The target is [ribosomal protein bS18]-alanine N-acetyltransferase from Eubacteriales.

Target sequence: MQIRSMLQKDLLSVAEIEKQCFSEPWSEKSLKESLESQSYYFLVAEEAEEVVGYMGISIILEEADVTNIAVKAEYRRCGIAEALMYRMARDCRERGIQAMTLEVRVGNEPAIQLYRKMGFCSVGIRKNFYQKPTEDAMIMWKYQL

Starting minibinder sequence: RSPKEIQLEILGEQLFEVRVLEKEAQRAYQRGGISFSEYLFYHNQYAAQRRIYRDFREEIENQ

Modelled complex:
């Protein structure tokens, strides 16, 4: 399993993972534009030349907002999300980025536990942040990359 | 609570308000509902508010 920067050739694979994982997936057009933008940075996880997961951030000053993390269902619980997050934190540090933040549904206990393991801490709750269904978000920050 | 701590709390609430608008714009952009430049308007407002909050917090910490 290899973690590497997302390339143009990965767009279709990532778009398919998006459709499997999210109710409001990135369009292929928007993903392509984001990949070409200095405001975004993406990593892919590759297993036997198959893209099996990805992670993206948007960059604000010296801070990164996690946009999405997704892993194909059949590859979950294999440490791929952890590997993506470790590599992203390292790449952020090399770029002079000092912190990362994310939002997560308060009921998504597996994701919250993963983020805590990766050094994220809750700093607040945002009521009714999510829709379909309506749910609060936990706001988490990682200050030591 | 000191006046500076109260002001930091106010700035934090303002930051969250701008963040909600930015996230709504981000979702619209992701699904192709608005252009990248339309999204960047909201992104830049959020980035500006984050700088204001960070700068004030750093001022407090350096006193």
């Amino acid at each position: 399993m290899q973690i590497r920067s997302m390339l143009q050739k990965d767009l279709l694979s990532v778009a398919e993972i998006e459709k499997q994982c999210f109710s409001e997936p990135w369009s292929e057009k928007s993903l392509k534009e984001s990949l070409e933008s200095q405001s975004y940075y993406f990593l892919v996880a590759e297993e036997a030349e198959e893209v099996v997961g990805y992670m993206g951030i948007s960059i604000i000053l010296e801070e990164a907002d996690v946009t999405n993390i997704a892993v194909k269902a059949e590859y979950r619980r294999c440490g791929i999300a952890e590997a993506l997050m470790y590599r992203m934190a390292r790449d952020c540090r090399e770029r002079g980025i000092q912190a990362m933040t994310l939002e997560v549904r308060v009921g998504n206990e597996p994701a919250i536990q993963l983020y805590r393991k990766m050094g994220f801490c809750s700093v607040g709750i945002r009521k009714n942040f999510y829709q379909k269904p309506t749910e609060d978000a936990m706001i988490m920050w990682k200050y030591q990359l | 609570r000191s006046p500076k701590e109260i002001q930091l709390e106010i700035l934090g609430e303002q930051l969250f308000e701008v963040r909600v608008l930015e996230k709504e714009a981000q979702r619209a952009y992701q699904r192709g509902g608005i252009s990248f430049s339309e999204y960047l308007f909201y992104h830049n407002q959020y980035a500006a508010q984050r700088r204001i909050y960070r700068d004030f917090r750093e001022e407090i910490e350096n006193q």

All structures and binding outcomes here are computed predictions, not experimental measurements.

F16W against the reference (the best design so far, initially the starting binder) is a predicted tie. F16, in binder helix 1, has no steady partner, while the larger tryptophan rests against target R126, F129 and I139. The added contact brings no clear benefit, and the change is set aside.

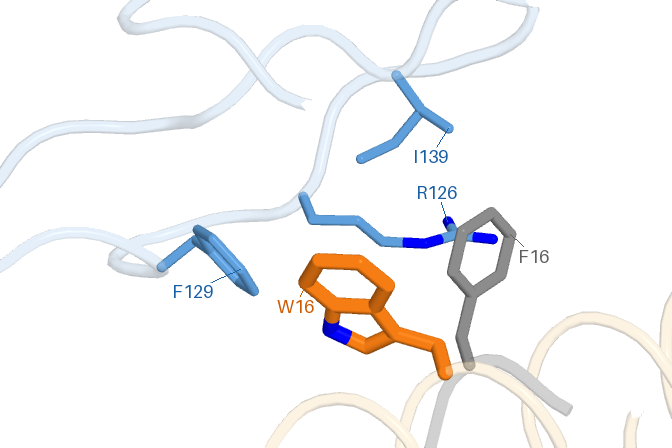
F16W, with the old side chain in gray, the new one in orange, and target R126, F129 and I139 in blue. In every panel, a dashed line is a polar contact in that particular model; the discussion ignores those that don't recur across predictions.

The R31Q mutant looks like a wash in the prediction. In helix 1, R31 forms a salt bridge with target E24. Glutamine hydrogen-bonds to that glutamate and lies against it, which may make up for the lost charge.

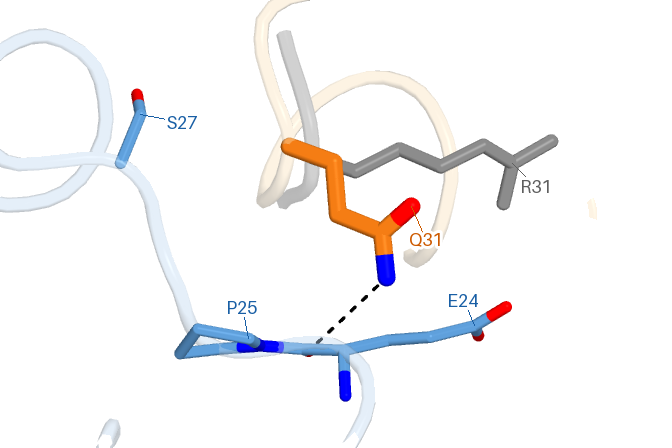
R31Q with target E24, P25 and S27.

The mutant combining Y29V and R51N is expected to lose affinity. In the reference, Y29 of helix 1 sits against target W26 and S30 and hydrogen-bonds with S30 and E33, while R51 of helix 2 leans on target L61. The mutant cannot be placed reliably on the target. Shorter side chains may give up needed contact, but neither change can be blamed alone, and neither is kept.

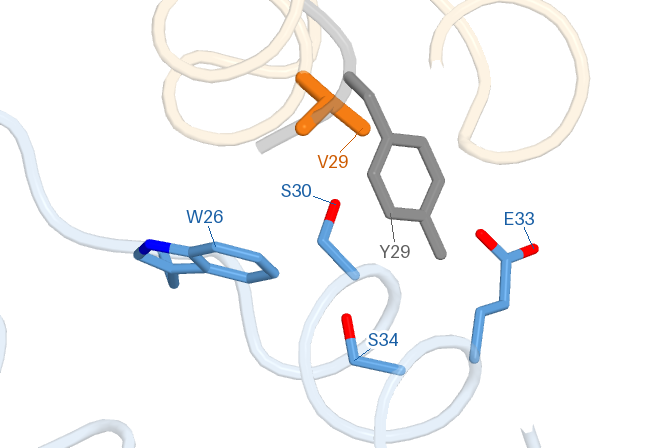
Y29V with target W26, S30, E33 and S34.

R19K is predicted to make the binder neither tighter nor looser. In helix 1, R19 forms salt bridges with target D65 and E103, and lysine retains only the pairing with D65. Nearby binder K23 may compensate, settling against target E103 and hydrogen-bonding to the backbone of target V66.

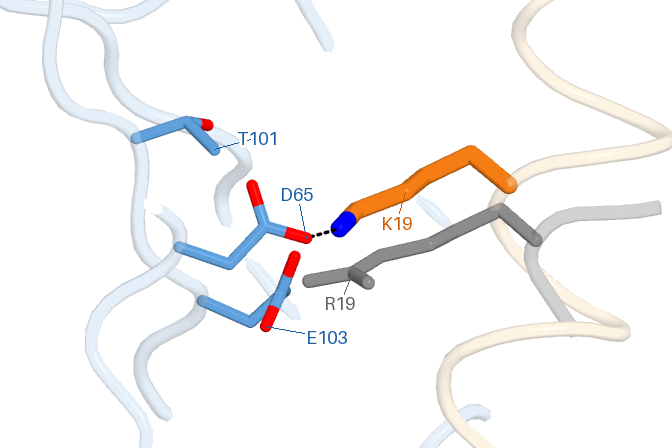
R19K with target D65, T101 and E103.

If R27V is applied, computed binding stays flat. R27 in helix 1 only grazes target E24 and F129, and valine still grazes E24, so there seems to be little to lose.

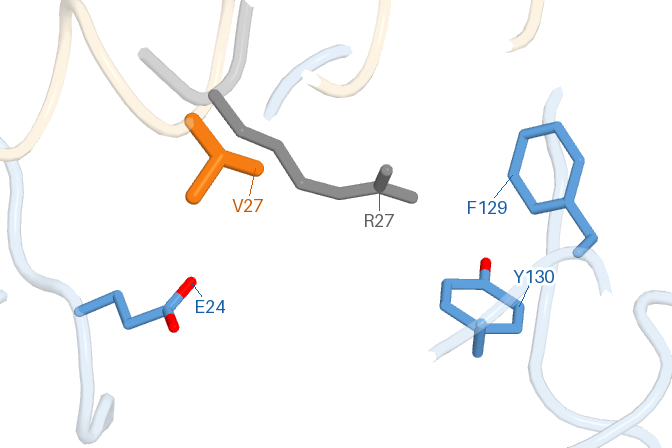
R27V with target E24, F129 and Y130.

The predicted change in binding for Q30W is essentially none. At this helix 1 position, both residues lie against target W26 and make a backbone-to-backbone hydrogen bond with target S27, which may explain the tolerance. The mutant adds hydrogen bonding to S27 and packing between binder Y29 and target E33, but binder R50 loses its salt bridge to target D65.

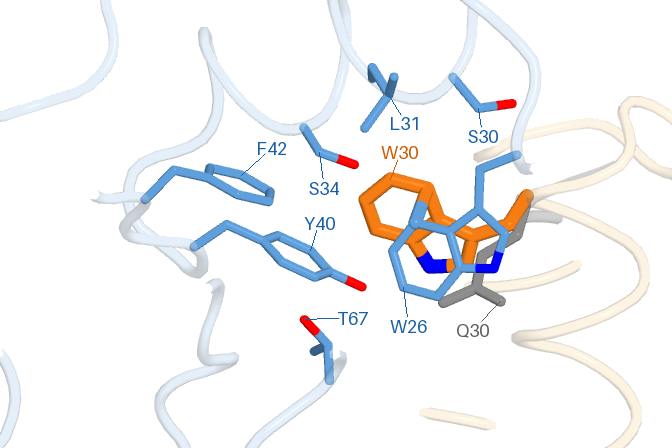
Q30W with target W26, S30, S34 and Y40 among the surrounding residues.

Q30R plus R50H against the reference: the predicted advantage goes to the reference. There, Q30 contacts target W26 and S27, while R50 in helix 2 lies along target I60 and E63 and forms salt bridges with E63 and D65. No dependable bound arrangement emerges for the mutant. A short, mostly neutral histidine plausibly suits this acidic patch poorly, though its effect cannot be separated from that of Q30R.

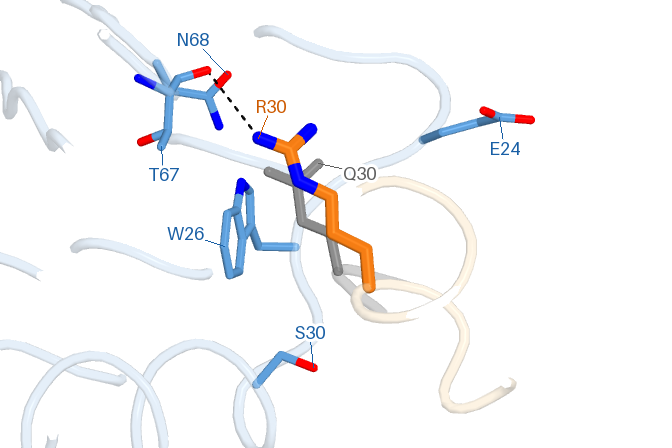
Q30R with target E24, W26, S30, T67 and N68.

As modelled, the R19Y mutant looks no better or worse. Tyrosine gives up the salt bridges to target D65 and E103, instead hydrogen-bonding to E103 and resting against E103 and F129. Binder K23 picks up D65, suggesting that the two binder positions can share this acidic patch.

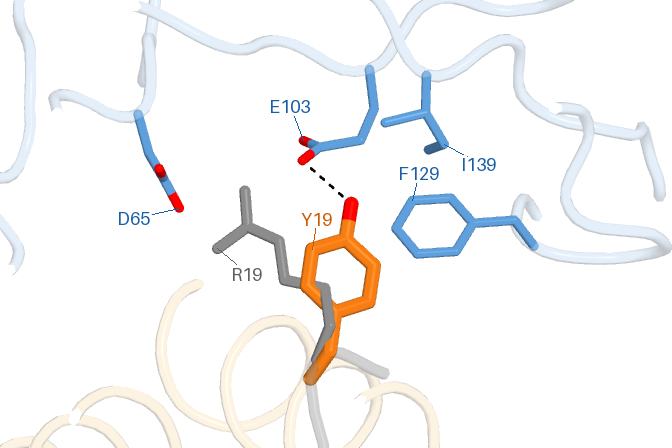
R19Y with target D65, E103, F129 and I139.

The R57L mutant is expected to keep the affinity of the reference. R57 in helix 2 only brushes target Y143, and leucine finds no lasting contact, as befits a peripheral position. Binder R50 also comes off target I60, at no evident cost.

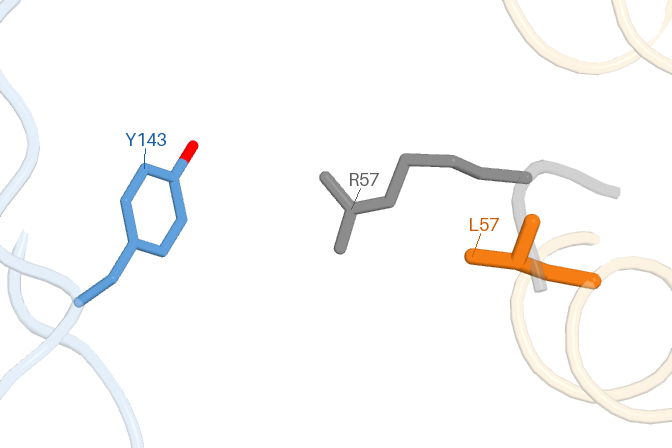
R57L with target Y143.

Q30F likely leaves the binder about as tight as the reference, by prediction. Phenylalanine preserves the contact with target W26 and the backbone bond to S27, and also reaches target S34. As with tryptophan, an aromatic ring here is accommodated without a clear gain.

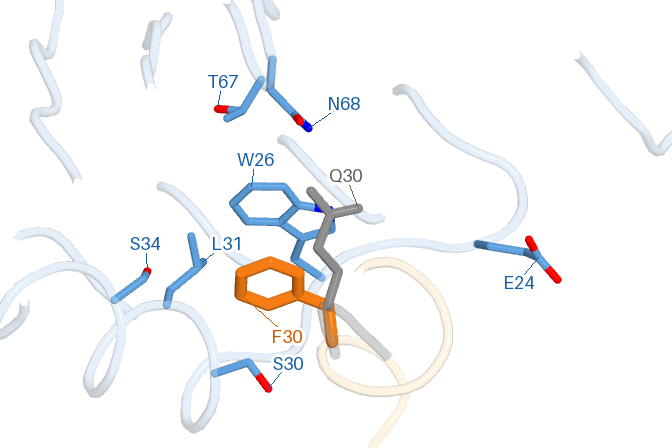
Q30F with nearby target residues, including W26, S30 and S34.

With Y39F applied, modelled binding holds level. Removing the hydroxyl from this helix 2 residue trades a hydrogen bond to target Y40 for packing against it, so the hydroxyl appears dispensable.

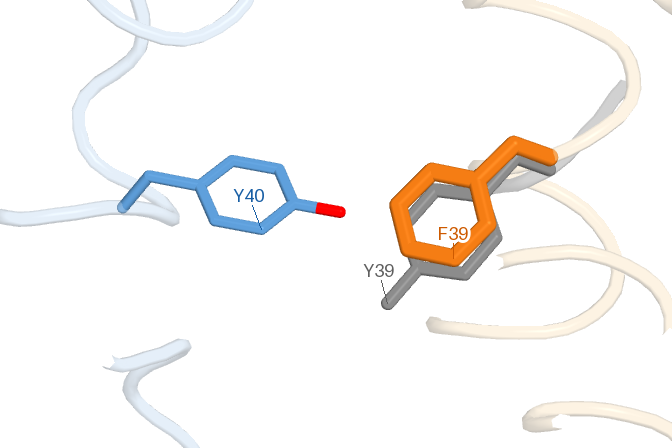
Y39F with target Y40.

For A47Y, the computed effect on binding is negligible. A47 in helix 2 hardly reaches target I60, whereas tyrosine covers both I60 and L61. Binder R50 shifts its packing from target E63 to W141, and binder E58 ends up near target E62, where repulsion may offset the added hydrophobic contact.

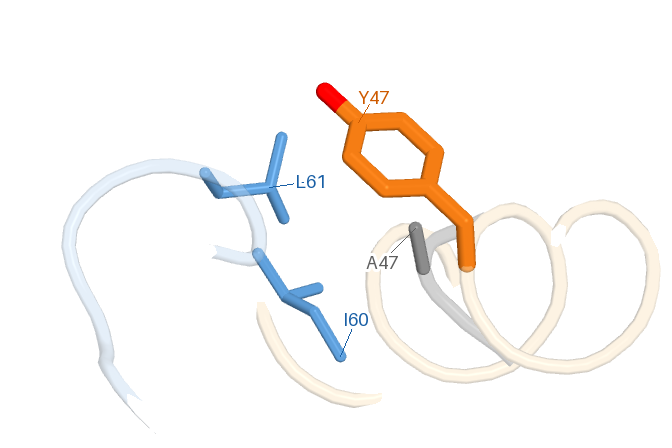
A47Y with target I60 and L61.

H43F against the reference is a draw in predicted binding. H43 in helix 2 already sits on target I60. Phenylalanine keeps that contact and adds target S39, while binder R54 settles against target E62. Either ring seems adequate for this surface.

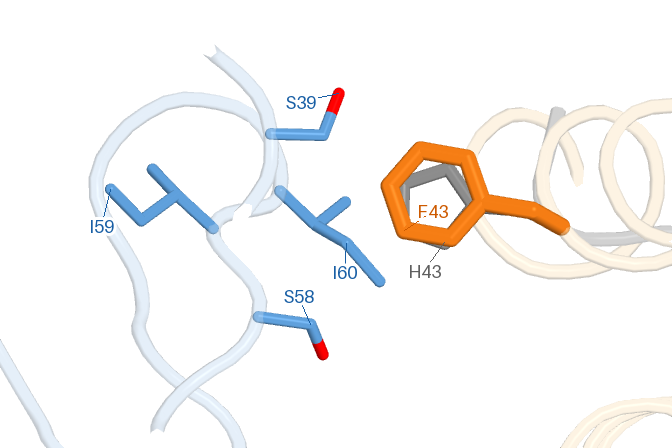
H43F with target S39, S58, I59 and I60.

The mutant with Q30I and R31E looks like a wash as modelled. Isoleucine stays on target W26 but loses the backbone bond to S27, and glutamate replaces the salt bridge to target E24 with a like-charge encounter. New packing of binder R19 on target F129 and binder Q26 on target W26 may compensate. Binder Y29 also rearranges its hydrogen bonding to target S30.

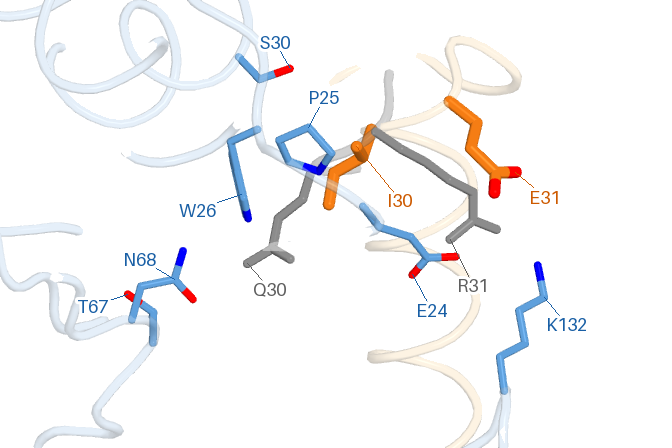
Q30I and R31E with nearby target residues, including E24, W26 and S30.

The mutant carrying R27K and A47T is predicted to retain the reference's affinity. Both original residues make only glancing contact, whereas lysine lies against target F129 and threonine against target I60 and L61. The closer fit brings no clear gain, so the starting binder remains the reference.

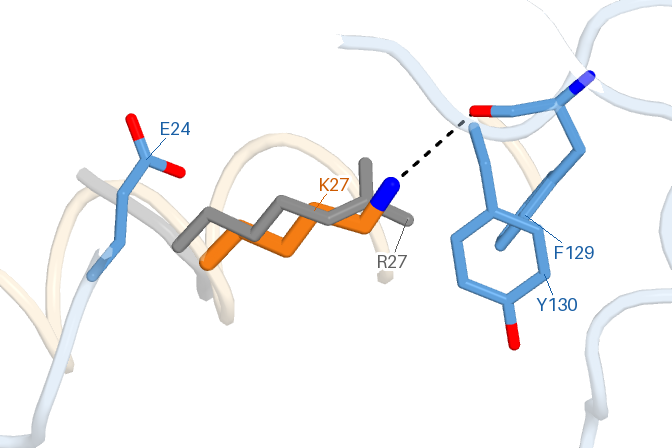
R27K with target E24, F129 and Y130.

Y29W is predicted to make a tighter binder. Like tyrosine, tryptophan rests on target W26 and S30 and hydrogen-bonds with S30 and E33, but it also extends to target S34 and Y40. The broader ring probably fills this partly aromatic, partly polar site better, outweighing a lost hydrogen bond to the S30 backbone and lost packing of binder R50 on target E63. This mutant becomes the reference.

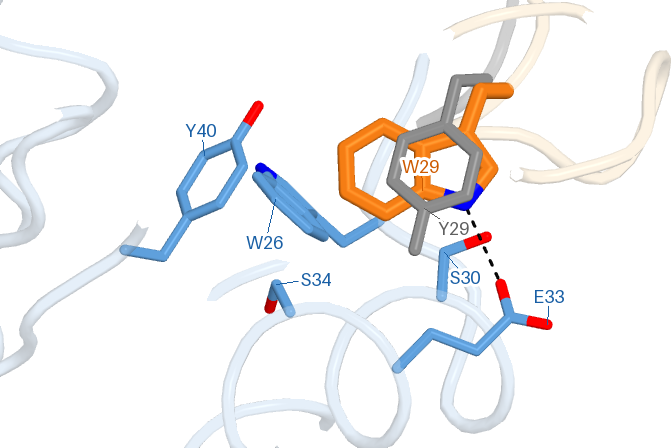
Y29W with target W26, S30, E33, S34 and Y40.

If R54L is applied to this reference, predicted binding goes up. In helix 2, R54 forms a salt bridge with target E62, while leucine merely skims target L61 and E63, so the local contacts do not explain the gain. Farther away, binder K23 gains salt bridging to target D65 and E103, binder R19 leaves E103 and nears the like-charged target R126, and binder F16 and V20 come off target F129. R54L is carried forward with Y29W.

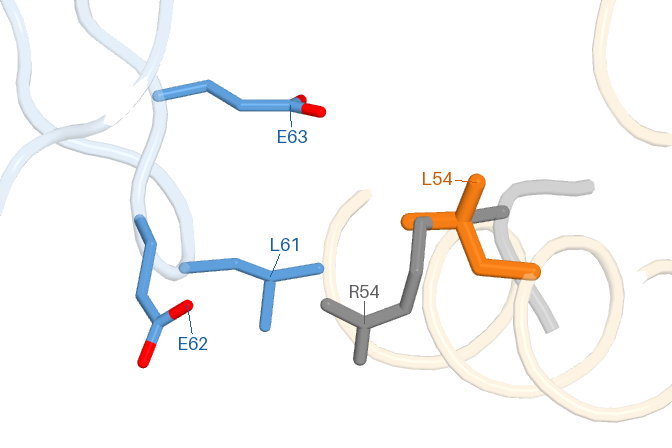
R54L with target L61, E62 and E63.

For L15A together with F16W, the predicted change in binding is an increase. Position 15 in helix 1 has no stable target contact as either leucine or alanine. F16 in this reference touches target R126, and tryptophan spreads across R126, F129 and I139. Binder E13 gains a salt bridge to R126, while binder R19 is no longer close to that positive charge and lies against target D65.

The wider packing and better charge pairing are plausible causes. However, F16W alone makes the same packing contacts in the starting binder and only ties, so the gain may depend on L15A, on the changes already carried, or on both. The pair is kept.

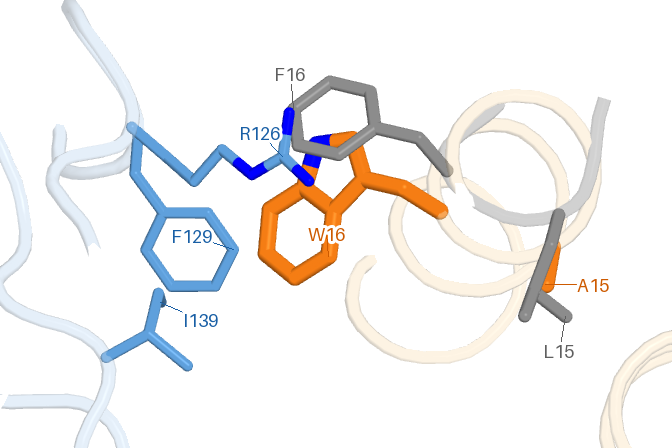
F16W and L15A with target R126, F129 and I139.

The best design overall carries L15A, F16W, Y29W and R54L. It is predicted to bind far better than the starting binder, and its interface is modelled with confidence.

Final sequence: RSPKEIQLEILGEQAWEVRVLEKEAQRAWQRGGISFSEYLFYHNQYAAQRRIYLDFREEIENQ

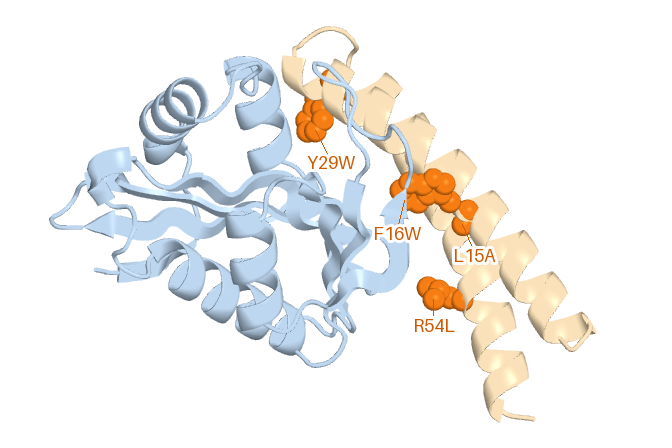
The final complex, with the target in pale blue, the binder in pale orange, and side chains that differ from the start as orange spheres.

On binder helix 1, the predictions favor a large aromatic at position 29, where tryptophan spans target W26, S30, E33, S34 and Y40. They also favor W16 over target R126, F129 and I139, though its benefit is seen only alongside A15, W29 and L54. Complementary charges accompany these rings: binder R19 and K23 face target D65 and E103, and binder E13 faces target R126. Position 19 also accepts lysine or tyrosine with K23 present, and position 30 can cover target W26 with glutamine, isoleucine or an aromatic.

On helix 2, the favored design places the rings of F36 and Y39 against target S37 and Y40, and those of H43 and Y46 against target I60. Long, basic side chains follow, with binder R50 pairing with target E63 and both R50 and R51 lying on target L61. At position 54, leucine is preferred to arginine despite the lost salt bridge.

The predictions argue against Y29V with R51N and against Q30R with R50H, both of which shorten side chains that carry the interface. They give little reason to chase extra contact at binder positions 27, 30, 43 or 47, where touching more of the target leaves expected binding about the same.